Biochemist: The target is a glutaredoxin family protein from Pseudomonadota: MTDDRLVLSIYSRPECHLCDEMVEALKKWQQRFNFKIEIIDIDKDSRLTARFAARIPLLTMADTEICEYHLDEFALLDFLENKG

The starting design is a 78-residue minibinder: SSLEELKRAVRARGRMVLELIKNAKSAEEAEEIKDKYLFIFVDIYRKLSKEERRAVRGILKNFQLEFREIVRAKKAAQ

In silico complex, binder last:
Amino acid sequence: MTDDRLVLSIYSRPECHLCDEMVEALKKWQQRFNFKIEIIDIDKDSRLTARFAARIPLLTMADTEICEYHLDEFALLDFLENKG
Amino acid sequence: SSLEELKRAVRARGRMVLELIKNAKSAEEAEEIKDKYLFIFVDIYRKLSKEERRAVRGILKNFQLEFREIVRAKKAAQ
């Protein structure tokens, strides 16, 4: 089966407690929703650092922002049910 | 109204869950309780109309933040 799952991206960095919490929370929701998680280390690209350093962790899909700092499970649900 | 009854029910359930989390005997138990009830709240939310979702979204967001902070505080105290 081809992997056509939605990809959720988290802009993050190493040694970021809030980032670790968001990733852990998203993994729990993979039990119920069929999506992939992509973790983007903003420190590997100075353009990403400049854009996102004050906003991590930031959860996105296809450049649409879902939530920042803490996982908002209701925002995620509203987003997933309005997008496919 | 039915929306006000829904809001009251959500607030009551959220307060009950807060007490369960506060009274947990470990940070691990607190996190398990939080996860269980967040899943339950999401399942309820999925069955709500758009109007009902709008009515309770702020209440639910405040509870999820409160649940998270209590668990974090328990982890820091251990």

Where do they meet?

Structural biologist: Every structure and outcome here is computed, not measured. The binder's second and third helices cover a hydrophobic patch formed by target Trp29, Phe33, Phe74 and Leu77. Around it lie the target's basic Lys28 and Arg32 and acidic Glu21, Asp72, Glu73, Asp78 and Glu81.

Biochemist: What happens with Asp35 to His, Asp43 to Val and Arg46 to Leu in the binder?

Structural biologist: These second-helix residues form salt bridges with target Lys28, Arg32 and Glu81, respectively. Predicted binding is far weaker. Leu46 still rests against target Phe33 and Leu77, but all three bridges disappear, probably a combined cost. The starting design remains the parent, the best so far on which each variant is built.

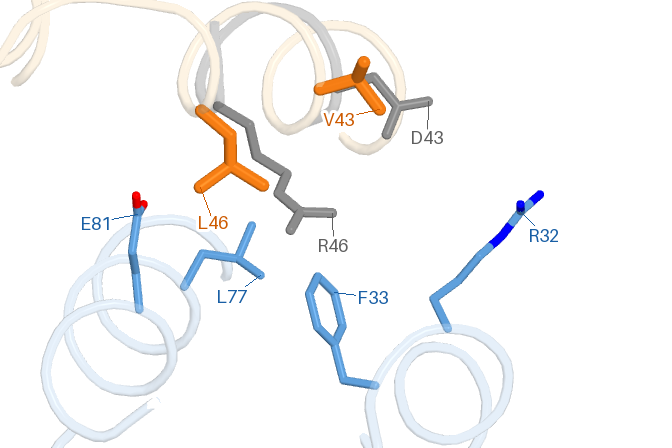
Binder Arg46 to Leu and Asp43 to Val near target Arg32 and Glu81, with old side chains gray, new ones orange and target residues blue. Only one of the repeated predictions is pictured each time, with dashes for its possible hydrogen bonds; the text follows the consensus of the predictions, so the two can differ.

Biochemist: And Val42 to Phe with Arg68 to Leu?

Structural biologist: Val42 touches target Trp29 and Phe74; third-helix Arg68 meets target His70 and the Leu71 backbone. Predicted binding hardly changes, so the parent stays. Phe42 reaches target Trp29, Phe33 and Leu77, perhaps offsetting Leu68's loss of contact.

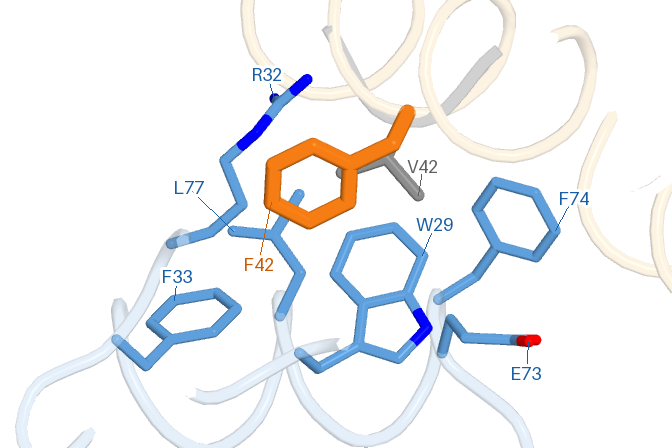
Binder Val42 to Phe near target Trp29, Phe33 and Leu77.

Biochemist: What about Phe41 to Met, Arg46 to Tyr and Leu65 to Val?

Structural biologist: Phe41 lies against target Phe74, Arg46 pairs with target Glu81, and Leu65 grazes target His70. Predicted binding is similar. Met41 keeps its contact, Val65 has none, and Tyr46 leans on target Leu77 and Glu81, suggesting that a large polar side chain can replace that bridge.

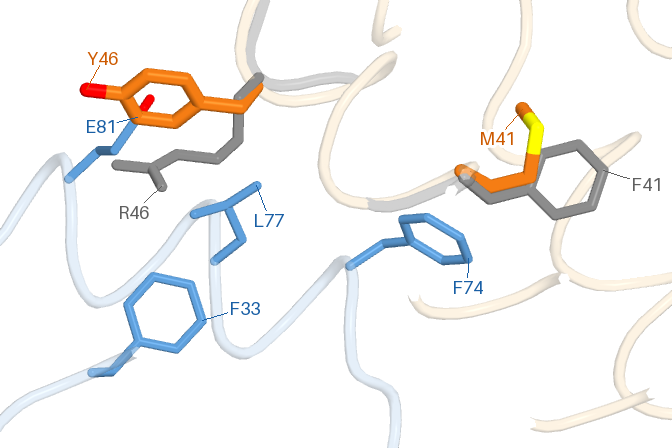
Binder Arg46 to Tyr and Phe41 to Met near target Phe74, Leu77 and Glu81.

Biochemist: Phe39 to Gln, Phe41 to Glu and Leu60 to Trp?

Structural biologist: Phe39 covers target Trp29 and Arg32, while the others touch target Phe74. Predicted binding holds level. Gln39 and Glu41 make only glancing contact, but the larger Trp60 stays on target Phe74 and may compensate.

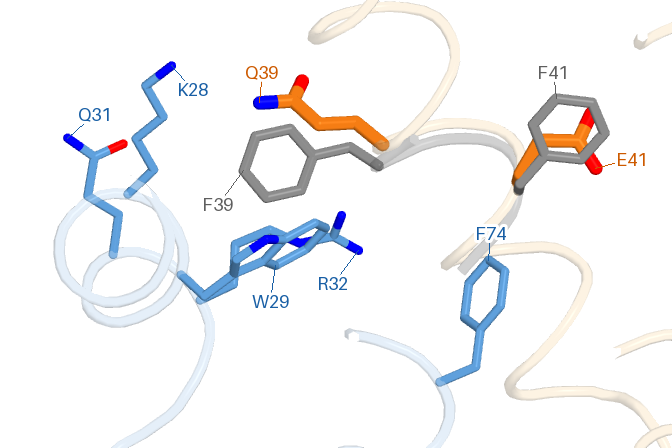
Binder Phe39 to Gln and Phe41 to Glu near target Trp29, Arg32 and Phe74.

Biochemist: How about Asp43 to Asn with Arg57 to Tyr?

Structural biologist: Asp43 pairs with target Arg32, and Arg57 with target Asp72 and Asp78. Little change in binding is predicted. Asn43 loses contact, while Tyr57 hydrogen-bonds to target Asp72 and touches target Phe74, so these bridges seem replaceable.

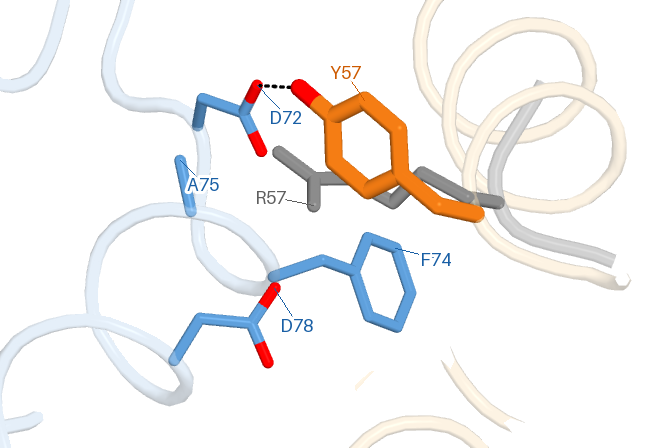
Binder Arg57 to Tyr near target Asp72, Phe74 and Asp78.

Biochemist: Gln64 to Lys with Glu69 to Asp?

Structural biologist: Gln64 hydrogen-bonds to target Glu73 and touches target Phe74; Glu69 has no lasting partner. Predicted binding is much the same. Lys64 gains a salt bridge to target Glu73, possibly balanced by reduced packing around target Phe74.

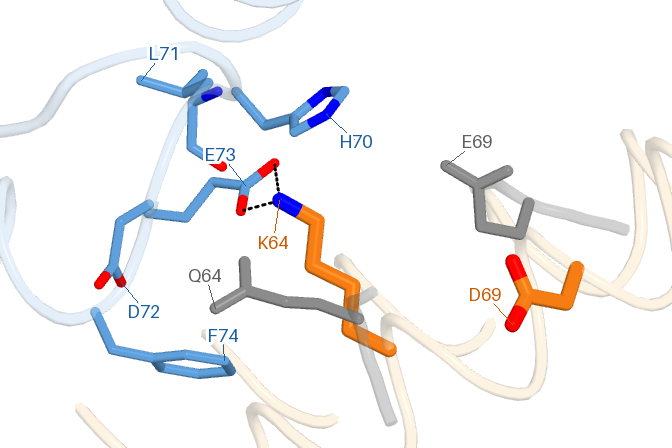
Binder Gln64 to Lys and Glu69 to Asp, with target Leu71, Glu73 and Phe74.

Biochemist: What of Leu60 to Val, Arg68 to Asp and Arg72 to Gly?

Structural biologist: These third-helix residues contact target Phe74, His70 and Glu21, respectively. The edits are predicted to impair binding. Val60 keeps its contact, but the other two lose theirs. Aspartate may suit this acidic neighborhood poorly, and glycine may loosen the helix.

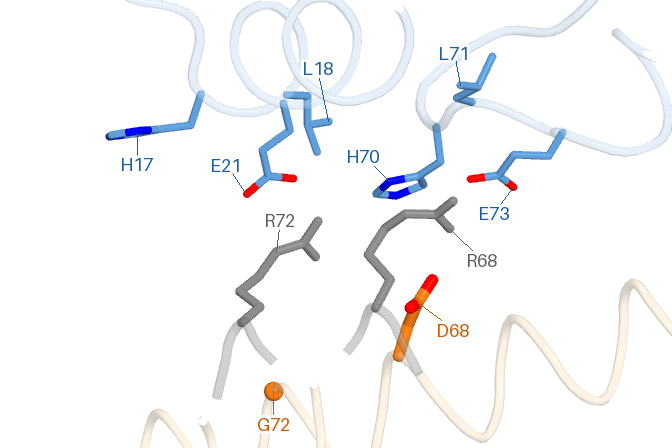
Binder Arg68 to Asp and Arg72 to Gly near target Glu21 and His70.

Biochemist: Asp35 to Glu, Val42 to Ile and Arg53 to Thr?

Structural biologist: Asp35 pairs with target Lys28, Val42 sits on the hydrophobic patch, and Arg53 bridges target Asp78 and Glu81. Predicted binding is weaker. Glu35 keeps its bridge and Ile42 stays on the patch, so Thr53's failure to reach either acid is a plausible cause.

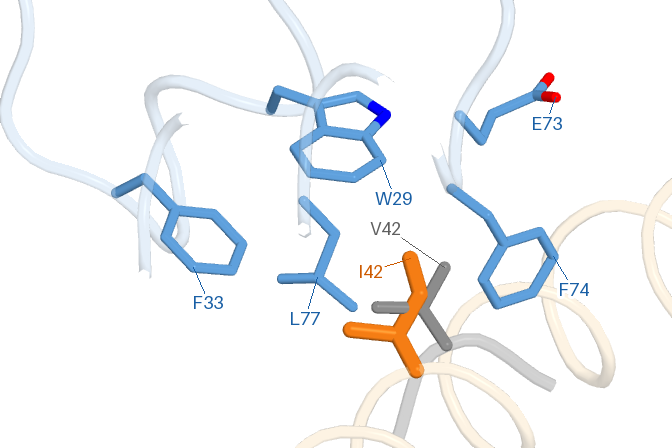
Binder Val42 to Ile near target Trp29, Phe74 and Leu77.

Biochemist: And Tyr45 to Phe, Arg46 to Val and Arg72 to Tyr?

Structural biologist: Second-helix Tyr45 nestles against target Phe74 and Leu77 and hydrogen-bonds to target Asp78; the arginines pair with target Glu81 and Glu21. This variant is predicted to impair binding greatly. Phe45 keeps the packing but lacks the bonding hydroxyl, and both bridges go, although Tyr72 hydrogen-bonds to target Glu21. The polar losses probably add up.

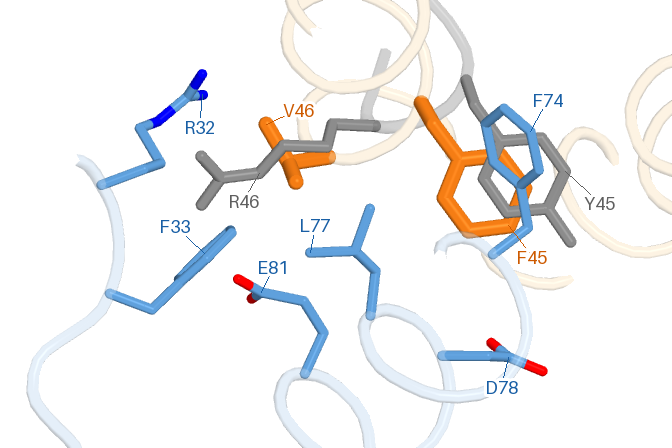
Binder Tyr45 to Phe and Arg46 to Val near target Leu77, Asp78 and Glu81.

Biochemist: Arg13 to Ala, Glu32 to Arg and Arg72 to Glu?

Structural biologist: Only Arg72 has a steady partner, target Glu21. Predicted binding is stronger, and this becomes the parent. Glu72 now sits near that like charge, while binder Arg68 takes over the bridge. The contacts do not clearly explain the gain.

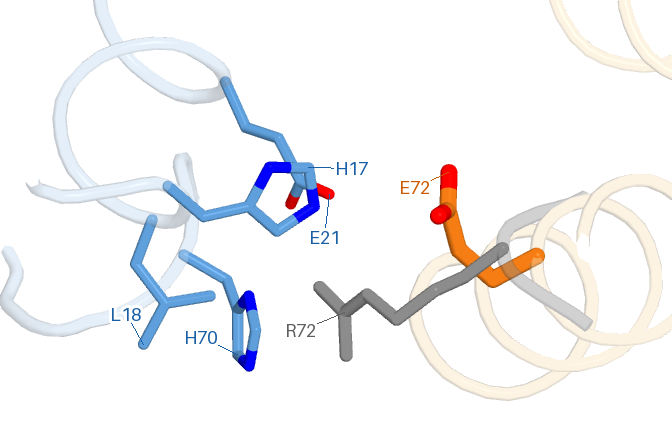
Binder Arg72 to Glu near target Glu21 and His70.

Biochemist: What about Phe39 to Tyr, Tyr45 to Ser and Lys50 to Arg?

Structural biologist: Phe39 covers target Trp29 and Arg32, Tyr45 spans target Phe74, Leu77 and Asp78, and Lys50 brushes target Gly84. Predicted binding is much weaker. Tyr39 keeps its contacts and Arg50 hydrogen-bonds to target Asn82, but little Ser45 scarcely reaches the patch, the likeliest cause.

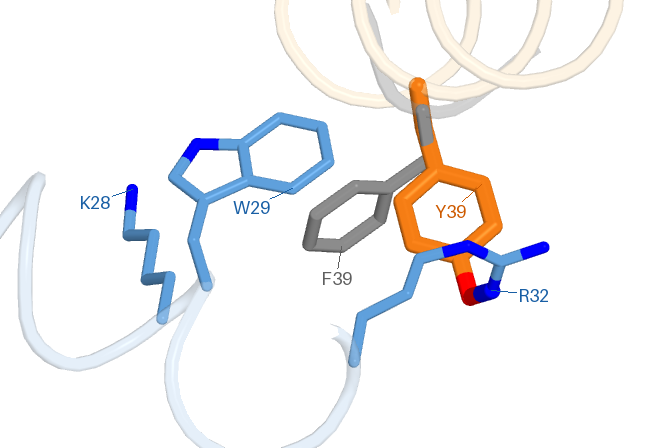
Binder Phe39 to Tyr near target Lys28, Trp29 and Arg32.

Biochemist: Leu38 to Tyr, Tyr45 to Lys and Leu65 to Glu?

Structural biologist: Leu38 grazes target Trp29 and Glu73, Tyr45 sits on the patch, and Leu65 touches target His70. The edits are predicted to impair binding severely. The binder cannot be placed reliably, so its new contacts are unknown; a charge replacing the Tyr45 ring may contribute.

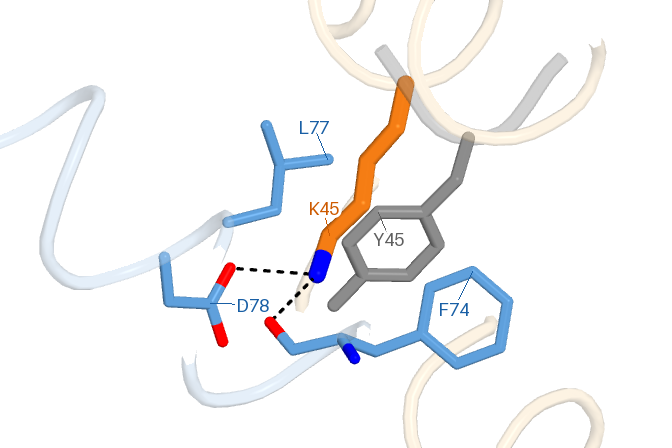
Binder Tyr45 to Lys, with target Phe74, Leu77 and Asp78.

Biochemist: How do Phe41 to Leu, Val42 to Leu and Lys61 to Tyr fare?

Structural biologist: The first two touch target Phe74, and Lys61 touches target Asp72. Predicted binding is essentially unchanged. Those contacts persist and Leu42 adds target Glu73 and Leu77, so the patch seems tolerant of hydrophobic swaps.

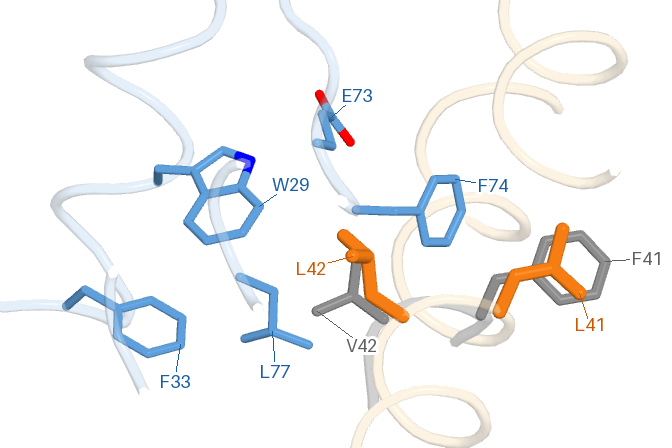
Binder Val42 to Leu and Phe41 to Leu near target Trp29, Phe74 and Leu77.

Biochemist: Tyr45 to Ala, Arg46 to Leu and Glu72 to Arg?

Structural biologist: Tyr45 and Arg46 cover the patch and bond to target Asp78 and Glu81; Glu72 lies near target Glu21. Far weaker binding is predicted. Ala45 only skims target Leu77, Leu46 touches that residue alone, and Arg72 finds no partner. Losing packing and polar bonds together probably explains it.

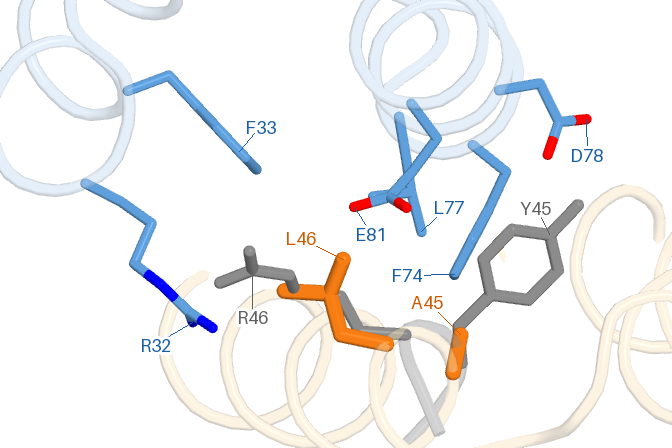
Binder Arg46 to Leu and Tyr45 to Ala near target Leu77, Asp78 and Glu81.

Biochemist: And Lys34 to Tyr, Val42 to Ala and Ile59 to Ala?

Structural biologist: Lys34 sits near the like charge of target Lys28, Val42 touches target Trp29 and Phe74, and Ile59 has no target partner. The edits are predicted to improve binding and are carried forward. Tyr34 grazes target Glu73, Ala42 keeps only target Trp29, and binder Leu38 settles onto target Glu73 and Phe74. Relief of repulsion may help, though no edit is tested alone.

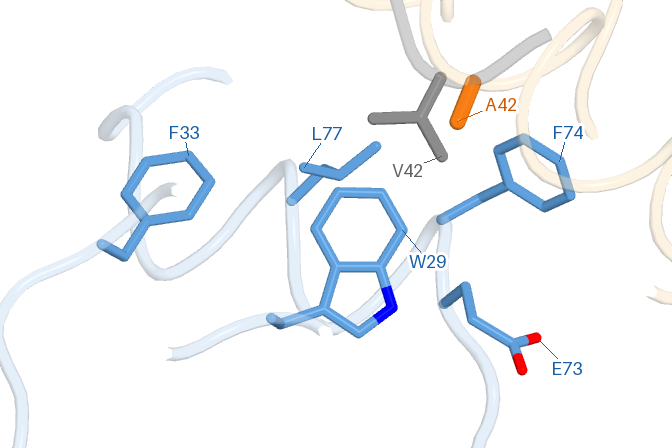
Binder Val42 to Ala near target Trp29 and Phe74.

Biochemist: Leu38 to Val with Arg68 to His?

Structural biologist: Leu38 now touches target Glu73 and Phe74, and Arg68 hydrogen-bonds to target His70. Stronger binding is predicted, making this the parent. Both new residues keep the packing, though His68 lacks the hydrogen bond. Binder Tyr34 gains one to target Glu73, perhaps because the smaller valine leaves room.

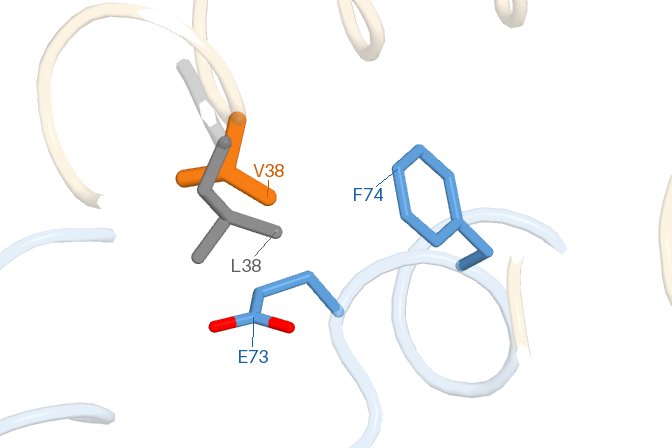
Binder Leu38 to Val near target Glu73 and Phe74.

Biochemist: What about Lys47 to Leu with Glu72 to Ala?

Structural biologist: Lys47 has no target partner, and Glu72 lies near target Glu21. Predicted binding barely moves. Neither new residue makes lasting contact, suggesting that this pair of like charges matters little.

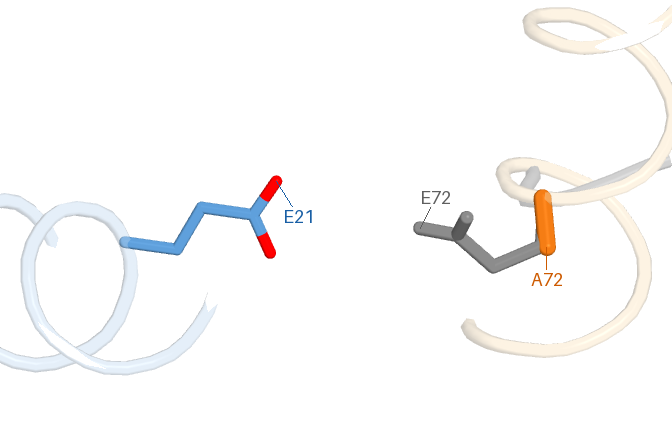
Binder Glu72 to Ala near target Glu21.

Biochemist: Glu5 to Arg with Lys75 to Arg?

Structural biologist: First-helix Glu5 is outside the interface, while Lys75 pairs with target Glu21. Predicted binding stays about the same, probably because Arg75 preserves the bridge and Arg5 adds no contact.

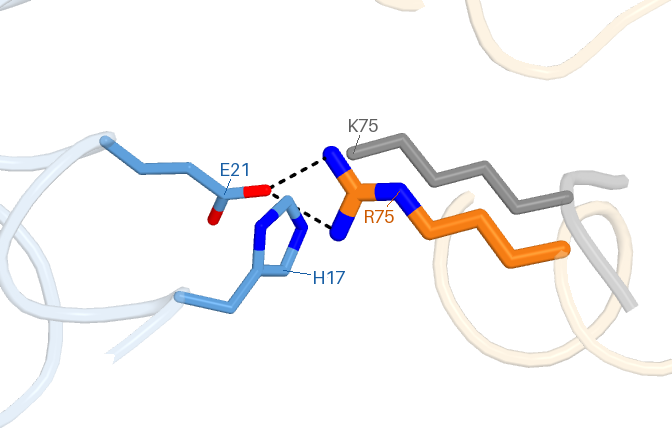
Binder Lys75 to Arg near target His17 and Glu21.

Biochemist: Which design comes out best?

Structural biologist: The one carrying Arg13 to Ala, Glu32 to Arg, Lys34 to Tyr, Leu38 to Val, Val42 to Ala, Ile59 to Ala, Arg68 to His and Arg72 to Glu. Its predicted binding is far stronger than the starting design's, and its interface is modelled confidently: SSLEELKRAVRAAGRMVLELIKNAKSAEEAERIYDKYVFIFADIYRKLSKEERRAVRGALKNFQLEFHEIVEAKKAAQ

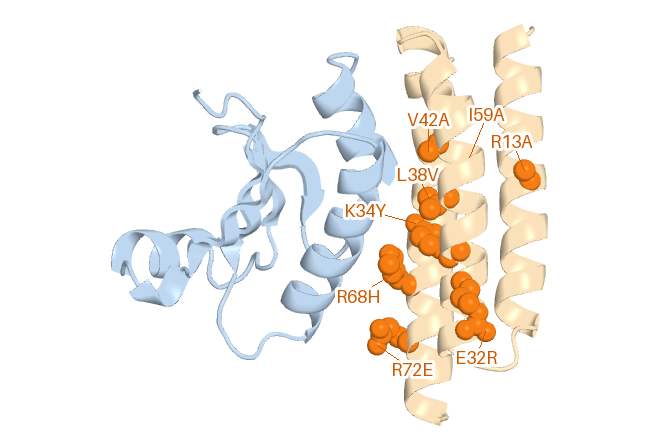
The final complex, with the target pale blue, the binder pale orange and side chains that differ from the start as orange spheres.

Biochemist: So what does this target want from a binder?

Structural biologist: The predictions favor hydrophobic cover for target Trp29, Phe74 and Leu77, edged with partners for the surrounding charges. Binder Tyr45 appears central, supplying both a ring and a hydrogen bond: every variant replacing it has far weaker predicted binding, though always alongside other edits. Nearby, they favor Arg53 facing target Asp78 and Glu81, and arginine or tyrosine at binder position 46.

The best design also places small Val38 and Ala42 on the patch, Tyr34 against target Glu73 and Asp35 against target Lys28. Binder positions 39, 41, 57, 60 and 64 add contacts but seem more forgiving. The predictions argue against aliphatic residues at binder position 46, aspartate at 68 combined with glycine at 72, and stripping away polar partners for target Asp78 and Glu81 without replacing their contacts.